# Substitutions in a minibinder against a mannose-6-phosphate isomerase domain protein

## The starting interface

The target is a mannose-6-phosphate isomerase type II C-terminal domain-containing protein from unclassified Candidatus Omnitrophota.

Target sequence: MAEQGERLLNICHRPWGHYEILRKGTGFEVKLLELDPSLRFSLQKHFRRSEKWIVVSGEGIVELGQQKISIKKGSFIDVPIGEIHRVYNTGKVPLVIIEVQIGDYLEEDDIVRFEDDFGRVTPSSPA

Starting binder, 94 residues: SEEADRRANERARRFGDRLMKKMMAAFRAVLAKHGLANVEPDPSLSIVRDRGGRLTFKLGLELDVSEEDFAKVEPEVRQIFRDAGEDIEEFLRQ

The two are predicted to dock like this:
Amino acid sequence: MAEQGERLLNICHRPWGHYEILRKGTGFEVKLLELDPSLRFSLQKHFRRSEKWIVVSGEGIVELGQQKISIKKGSFIDVPIGEIHRVYNTGKVPLVIIEVQIGDYLEEDDIVRFEDDFGRVTPSSPA
Amino acid sequence: SEEADRRANERARRFGDRLMKKMMAAFRAVLAKHGLANVEPDPSLSIVRDRGGRLTFKLGLELDVSEEDFAKVEPEVRQIFRDAGEDIEEFLRQ
Repeated sequence: MAEQGERLLNICHRPWGHYEILRKGTGFEVKLLELDPSLRFSLQKHFRRSEKWIVVSGEGIVELGQQKISIKKGSFIDVPIGEIHRVYNTGKVPLVIIEVQIGDYLEEDDIVRFEDDFGRVTPSSPA
Repeated sequence: SEEADRRANERARRFGDRLMKKMMAAFRAVLAKHGLANVEPDPSLSIVRDRGGRLTFKLGLELDVSEEDFAKVEPEVRQIFRDAGEDIEEFLRQ
């Protein structure tokens, strides 16, 4: 029998809120993100994955490249490989997003951060 | 049972929320005390519940300061981690 990697709970709390890994498979990962009111992720990009976001509840603004896009329940955002992005919860309730990551390398070290409201900037030469 | 698992998962999520907020407040207070209020701490709290129902907790901190500044706060940072560990042990006894 193939080993099952399923967990009953797999959650990571961060200063902006938390995410839960719902499913991980070959070339994809599905997360449920919950962003606290008035907080935002670091401005970031990924070199080996794309991300698809569906807003399940709440509202906010997505910074995608040089664009700022308003999002609400039902909004869909496609984050191509290499695209700079950040999500800001502009509402008074949690912003809940289903994120599907697609790529051949889905490790957490596939990240470059440009701005970090939480006191960290990881300057690097873009690869 | 599935219902028991759902309740256990929800208790763990709520605990993680409360612990992260408590840790953030403590880290900010220590940083401010040492003249580093402009530095935002970046902790992480990972909670995994395996198929047997066992919980594993991992705590981390990224802190963008010099080696010299870290040395000033390190004893208090270690105390915050010890306090979090005690909170985790208490949670697990429930």

All structures and outcomes here come from a structural model and remain unverified by experiment.

The binder lays its first strand alongside a target strand, with backbone hydrogen bonds from L45 to target H13, I47 to target I11, and R49 to target L8 and L9. Its first helix covers the same stretch through N9, R13, M20 and M24. Binder D42 and E62 form salt bridges with target R14 and R120, respectively.

Each design is built on and compared with the current lead, initially the starting binder. Residues belong to the binder unless labelled as the target's.

## The first helix and the paired strand

Design 1 is R13->S/D17->E/E40->D/R51->E. R13 packs on target I11 and pairs with target E20, D17 grazes target H13 and H18, R51 grazes target E6 and L8, and E40 has no stable contact. The combination is predicted to be neutral and is not kept. The pose shifts, S13 loses the arginine's contacts, and E51 lies near the like-charged target D109. The salt bridge to target E20 therefore seems dispensable in this setting.

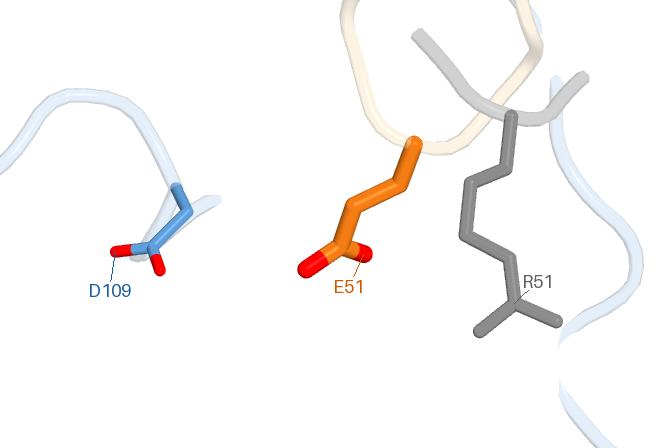
R51->E near target D109, with the old binder overlaid on the new pose; old side chains are gray, new ones orange and target residues blue. The close-ups each come from a single predicted structure, whose polar contacts are dashed; the discussion ignores those that don't recur across predictions.

Design 2 is N9->V/P43->A/R49->Y. N9 hydrogen-bonds to the backbone of target L8 and packs on target L9, P43 rests on target P15, and R49 both pairs with and packs on target L8 and L9. Computed binding goes up, making this the current lead. V9 packs on target L9, Y49 keeps the backbone pairing and covers target L8, and A43 gains a backbone hydrogen bond to target R14. In the shifted pose, D5, L45 and V48 also gain packing on target L8, H13 and N10, respectively. Valine and tyrosine plausibly suit the leucines better than the polar originals, and alanine offers an amide hydrogen that proline lacks, but their contributions cannot be separated.

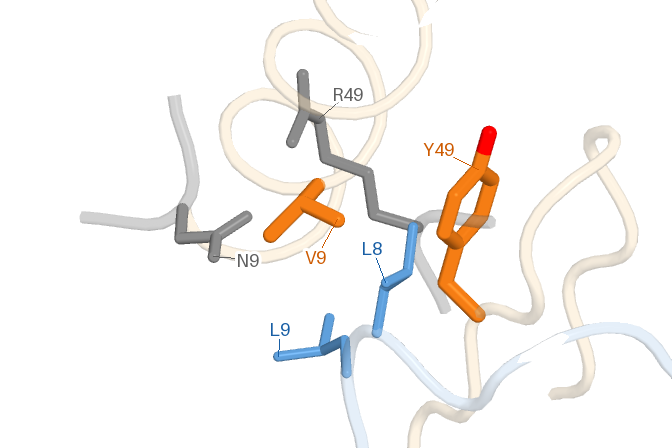
R49->Y and N9->V with target L8 and L9.

Design 3 is R28->V/A43->E/D50->Y. R28 sits near the like-charged target R40, A43 bonds to target R14 through the backbone, and D50 forms a salt bridge with target R7. The calculation strongly disfavors the change and finds no reliable pose. Losing the charge pair with target R7, or crowding position 43, may outweigh any relief of repulsion.

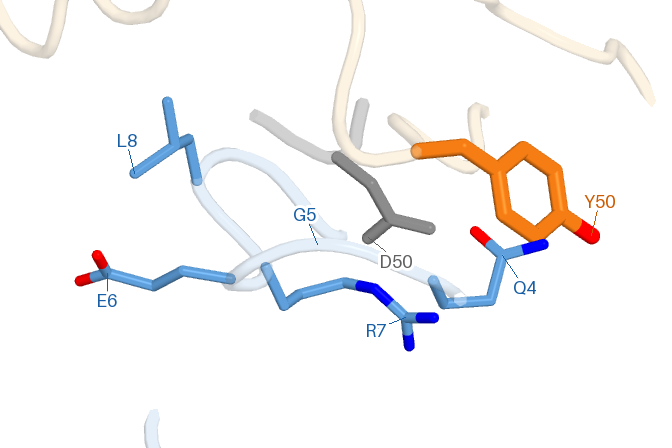
D50->Y overlaid on the lead's pose, beside target Q4 through L8.

## The loops and supporting core

Design 4 is E40->R/F57->D/K58->N/E74->M. Only E40 has a steady target contact, a salt bridge with target R40. Computed binding falls sharply. The binder's new R40 reaches target D117 and F118, but the shifted pose loses the A43 hydrogen bond and the V48 packing on target N10. The charge reversal may contribute, as may an aspartate replacing a phenylalanine that probably supports the fold.

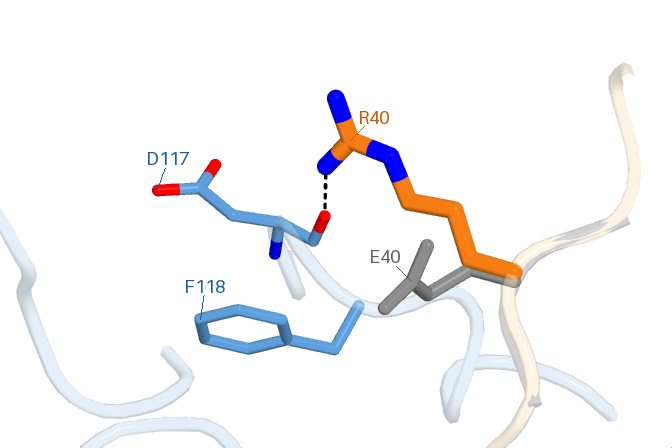
E40->R with target D117 and F118, the old binder overlaid on the new pose.

Design 5, M20->R/L59->I/E62->D, alters a methionine packed on target H13, R14 and P15, plus two residues that lack stable contacts in the current lead. It is predicted to be highly deleterious, with no dependable placement. Arginine at position 20 would bring a positive charge into a packed site beside target R14, a likely liability.

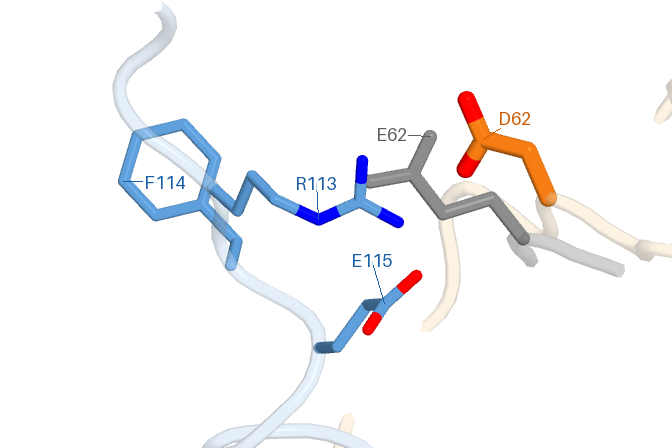
E62->D overlaid on the lead's pose, near target R113, F114 and E115.

Design 6 is A12->Y/L63->Y/S66->M/F70->R. A12 brushes target L9, while the others make no lasting contact. The set is heavily disfavored, and the model cannot settle on a complex. Lost contacts do not explain this; added bulk or a charge in place of F70 could disturb the fold.

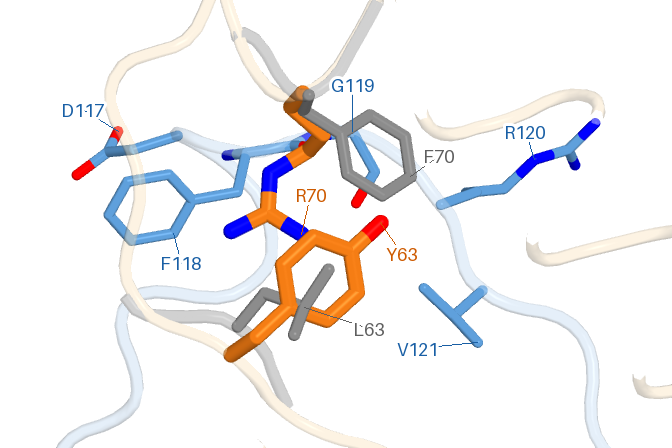
F70->R and L63->Y overlaid on the lead's pose, near target D117 through V121.

In design 7, D17->V/E74->Q/F81->I, only D17 originally reaches the target, lightly at H13. Computed binding drops steeply. The binder docks differently, with V17 on target H18. The contacts offer little explanation, though shrinking F81 might alter internal packing.

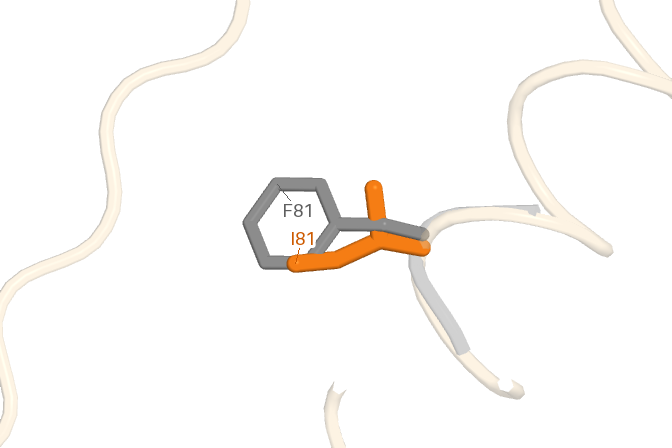
F81->I, with the old binder overlaid on the new pose and no target residue near enough to draw.

Design 8 is M20->R/S44->V/R54->P/L59->Y. M20 covers target H13 to P15, S44 skims target C12 to R14, and the others have no steady contact. A large deleterious effect is predicted. In a different pose, R20 and V44 are disengaged, P54 meets target R120, and Y59 pairs with target I11. The second strand thus takes a backbone partner that belonged to I47. M20->R is again suspect, although proline could also distort that strand.

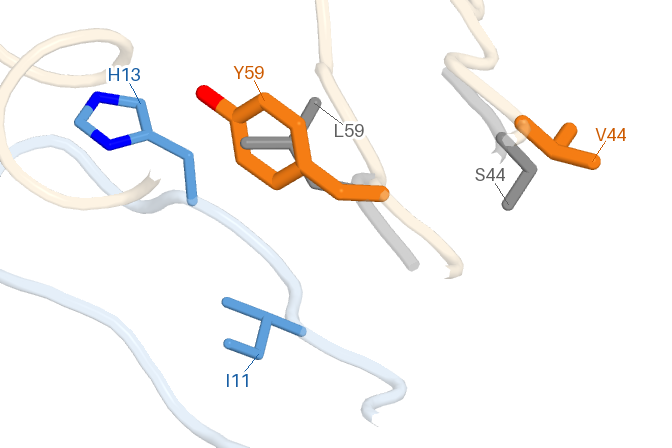
L59->Y and S44->V with target I11 and H13, the old binder overlaid on the new pose.

## Side chains along the strand and helix

Design 9 is L45->S/I47->G/R54->I. L45 and I47 pair with and pack on target H13 and I11, respectively, whereas R54 has no stable partner. The calculation weighs heavily against it. Both first-strand positions lose contact as the binder relocates, and I54 lands on target P15, F118 and R120. Although the pairing uses backbone atoms, it probably needs hydrophobic side chains to hold it in place, and glycine favors strands poorly.

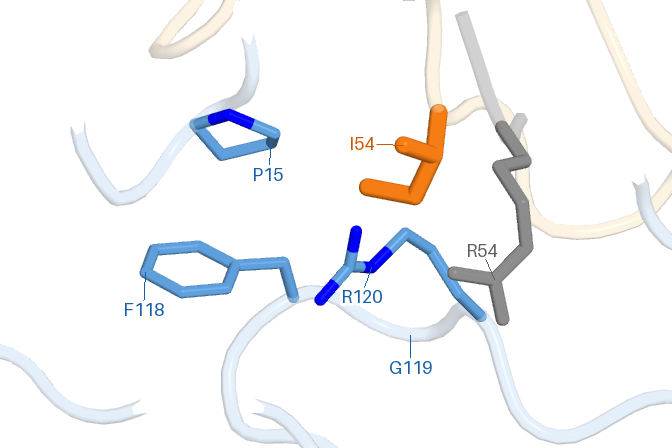
R54->I with target P15, F118, G119 and R120, the old binder overlaid on the new pose.

Design 10 is G16->A/V48->S/E67->R. G16 lies lightly against target H13, V48 packs on target R7 and N10, and E67 is unengaged. Computed binding goes down substantially. A16 and S48 have no steady contacts in the new pose, and R67 only grazes target E3 and R7. Serine gives up valine's packing and strand preference, while even a methyl group may crowd position 16.

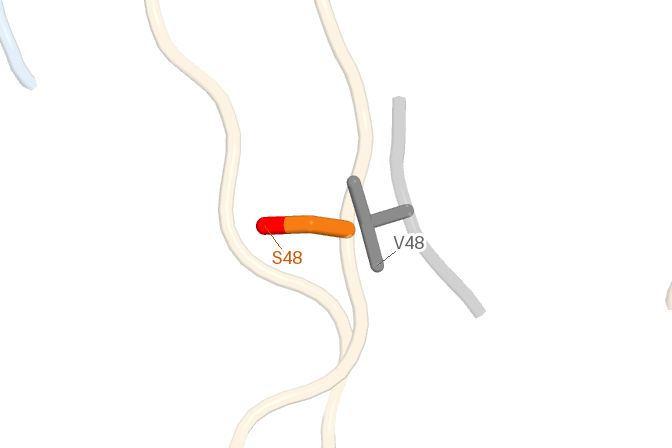
V48->S, with the old binder overlaid on the new pose and no target residue within drawing range.

Design 11, V48->Q/R51->Y/K58->N, replaces the same valine along with K58, which has no stable partner. In the current lead, R51 packs on target E6 and L8 and holds target E6 by both a backbone hydrogen bond and a salt bridge. The design is strongly disfavored by the calculation. The binder adopts another pose, leaving Q48 free, Y51 on target T122 and N58 at target C12 and R14. Weakening two anchors at this end of the strand may release the pairing.

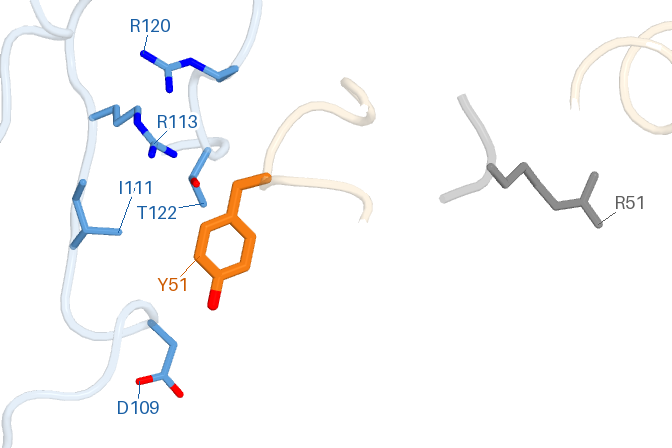
R51->Y near target D109, R120 and T122, the old binder overlaid on the new pose.

Design 12 is R13->K/D50->G/L55->D/F81->Y. R13 packs on target L9 and pairs with target E20, D50 pairs with target R7, and the others lack steady contacts. The predicted effect is severely deleterious. Both salt bridges vanish in a different pose that brings Y81 onto target I11. Since design 1 tolerates losing R13, glycine in the paired strand or a charge replacing L55 seems the likelier cause.

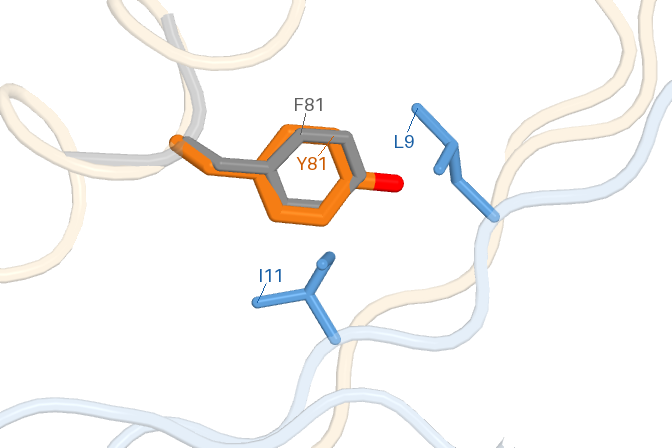
F81->Y with target L9 and I11, the old binder overlaid on the new pose.

Design 13, R13->K/G16->L/V77->L, revisits R13 and the glycine beside target H13, and enlarges V77, which has no stable target contact. Computed binding falls markedly, and no credible pose emerges. Leucine at position 16 may keep the helix from approaching the target.

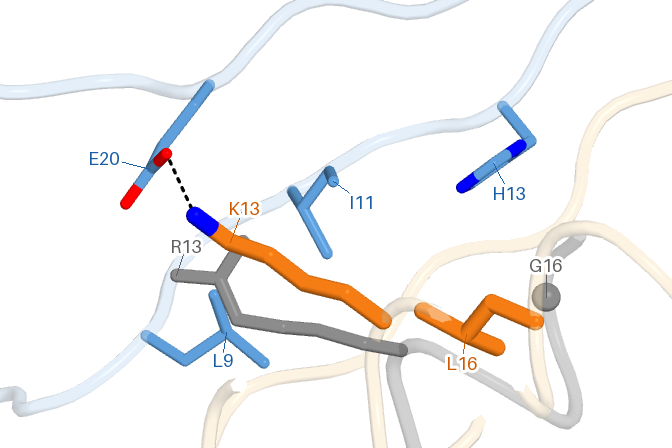
R13->K and G16->L with target L9, I11, H13 and E20.

## The rim and the ends of the strand

Design 14 is D17->R/N38->D/I80->V/L92->K. D17 grazes target H13, and the other three make no lasting contact. The combination is predicted to be beneficial and becomes the current lead. The pose shifts, but R17 still only brushes target H13 and the rest remain unengaged. These contacts do not explain the gain, which may arise indirectly through surface charge or internal packing.

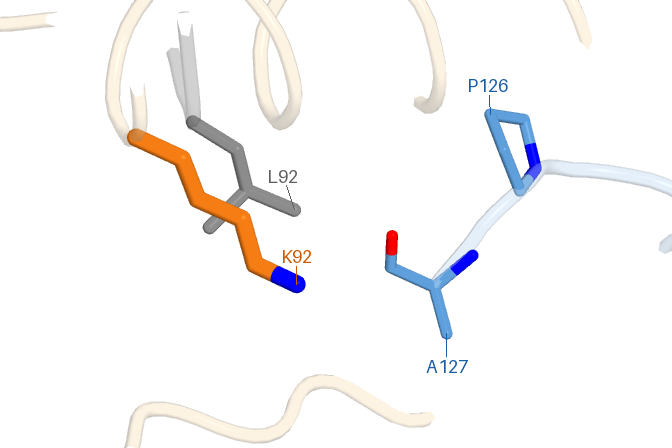
L92->K near target P126 and A127.

Design 15 is D42->Y/A43->H/R51->L. D42 forms salt bridges with target R14 and R113, A43 now only skims target H13 to P15, and R51 holds target E6. The calculation disfavors it by a wide margin, leaving the pose unresolved. Removing charge pairs from both ends of the strand is a plausible cause.

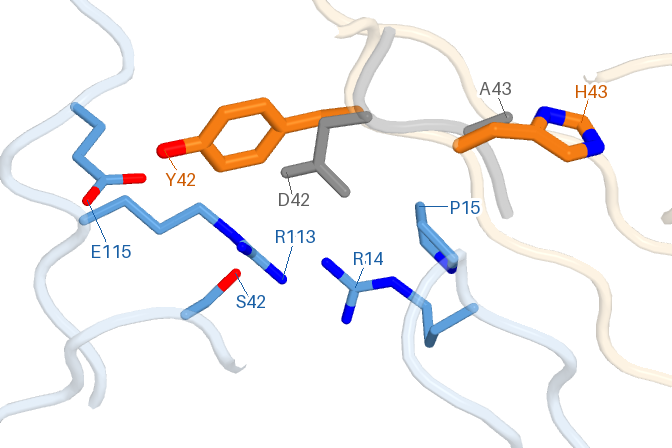
D42->Y and A43->H overlaid on the lead's pose, near target R14, P15, R113 and E115.

Design 16 is G16->N/P41->G/L45->N/L63->F. G16 and P41 lightly touch target H13 and P15, respectively, L45 pairs with and packs on target H13, and L63 is unengaged. Computed binding goes down sharply, without a trustworthy pose. A polar residue at 45 and a larger one at 16 could both upset the fit around target H13.

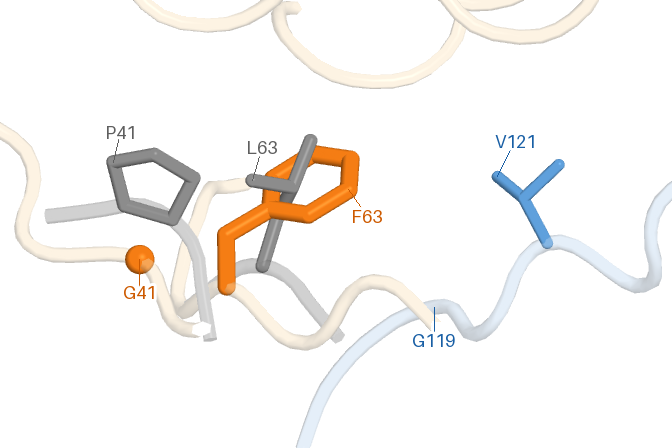
L63->F and P41->G overlaid on the lead's pose, near target G119 and V121.

Design 17 is S44->N/E62->K/V65->L/F81->L. S44 skims target C12 to R14, E62 lies near the like-charged target D116, F81 grazes target V121 and S125, and V65 has no steady contact. The set is predicted to be strongly deleterious, and docking is uncertain. Lysine might relieve the repulsion, but any such benefit is masked, perhaps by crowding at 44 or altered packing at 81.

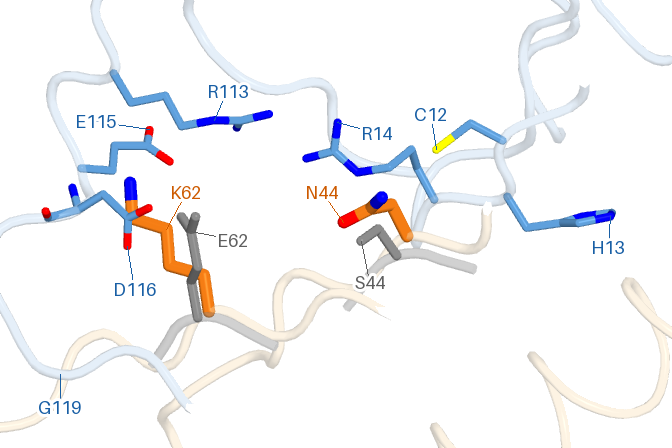
S44->N and E62->K overlaid on the lead's pose, near target C12 through R14, R113 and D116.

Design 18 is I47->V/V48->P/L63->F. I47 pairs with and packs on target I11, V48 covers target R7 and N10, and L63 is unengaged. A large loss of binding is computed. In the shifted pose, V47 keeps its backbone bond but loses the packing, and P48 retains only target R7. The smaller valine and a strand-distorting proline probably loosen the center of the interface.

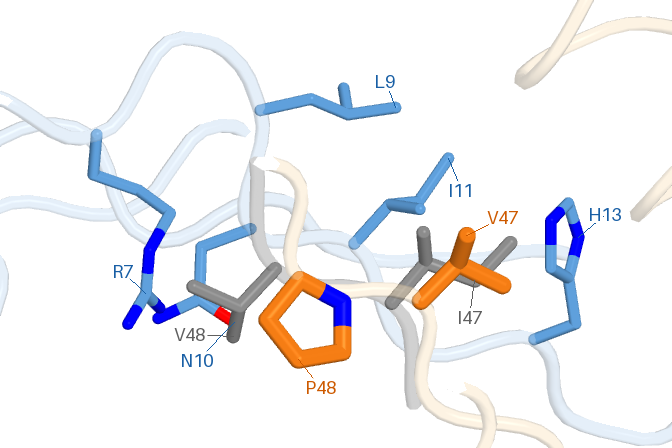
I47->V and V48->P with target R7, L9, N10, I11 and H13.

Design 19 is G16->Q/E40->G/L63->Y. G16 and E40 make glancing contact with target H13 and P15, respectively, and L63 has no stable partner. It is strongly disfavored, with no well-defined complex. Every design enlarging G16 or placing an aromatic ring at 63 fares poorly, suggesting limited room, although neither change is tested alone.

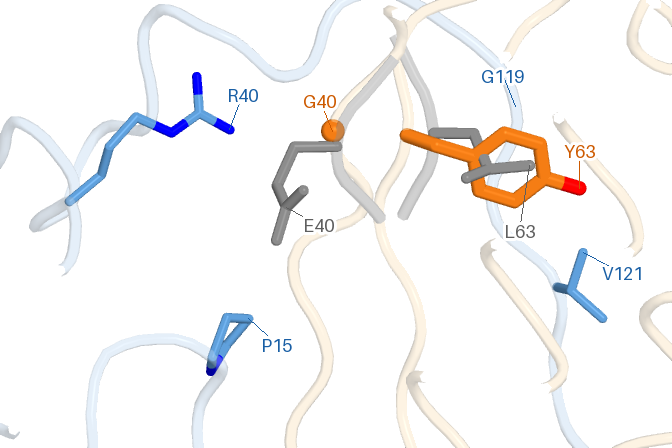
L63->Y and E40->G overlaid on the lead's pose, near target P15, R40, G119 and V121.

## The resulting interface

Design 14 is the best overall, with a confidently modelled interface and much better predicted binding than the start. It carries N9->V/P43->A/R49->Y from design 2 together with D17->R/N38->D/I80->V/L92->K.

Final sequence: SEEADRRAVERARRFGRRLMKKMMAAFRAVLAKHGLADVEPDASLSIVYDRGGRLTFKLGLELDVSEEDFAKVEPEVRQVFRDAGEDIEEFKRQ

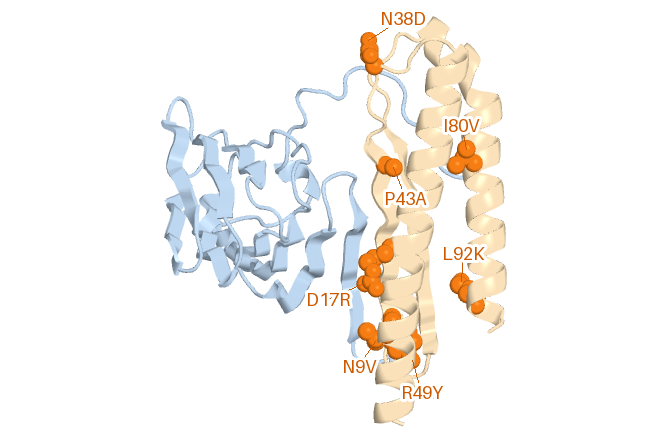
The final complex, with the target pale blue, the binder pale orange and side chains differing from the start as orange spheres.

The predictions favor a binder that extends the target's sheet, pairing L45, I47, Y49 and R51 with the backbone from target H13 to E6. Hydrophobic side chains support that pairing: leucine at 45, isoleucine at 47, valine at 48 and tyrosine at 49. The helix adds V9 over target L9, M20 over target H13 to P15, and M24 over target P15, with glycine at 16 apparently leaving room for a close approach. Complementary charges flank the strand, with D42 facing target R14 and R113, D50 facing target R7, and R51 facing target E6.

Because substitutions always come in groups, individual preferences remain inferences. The calculations argue against glycine or proline within the paired strand, polar replacements at 45 and 48, arginine at 20, added bulk at 16, 43 or 63, and loss of the strand's flanking salt bridges. They also favor keeping F57, F70 and F81, which may support the fold, and avoiding charges at such hydrophobic positions.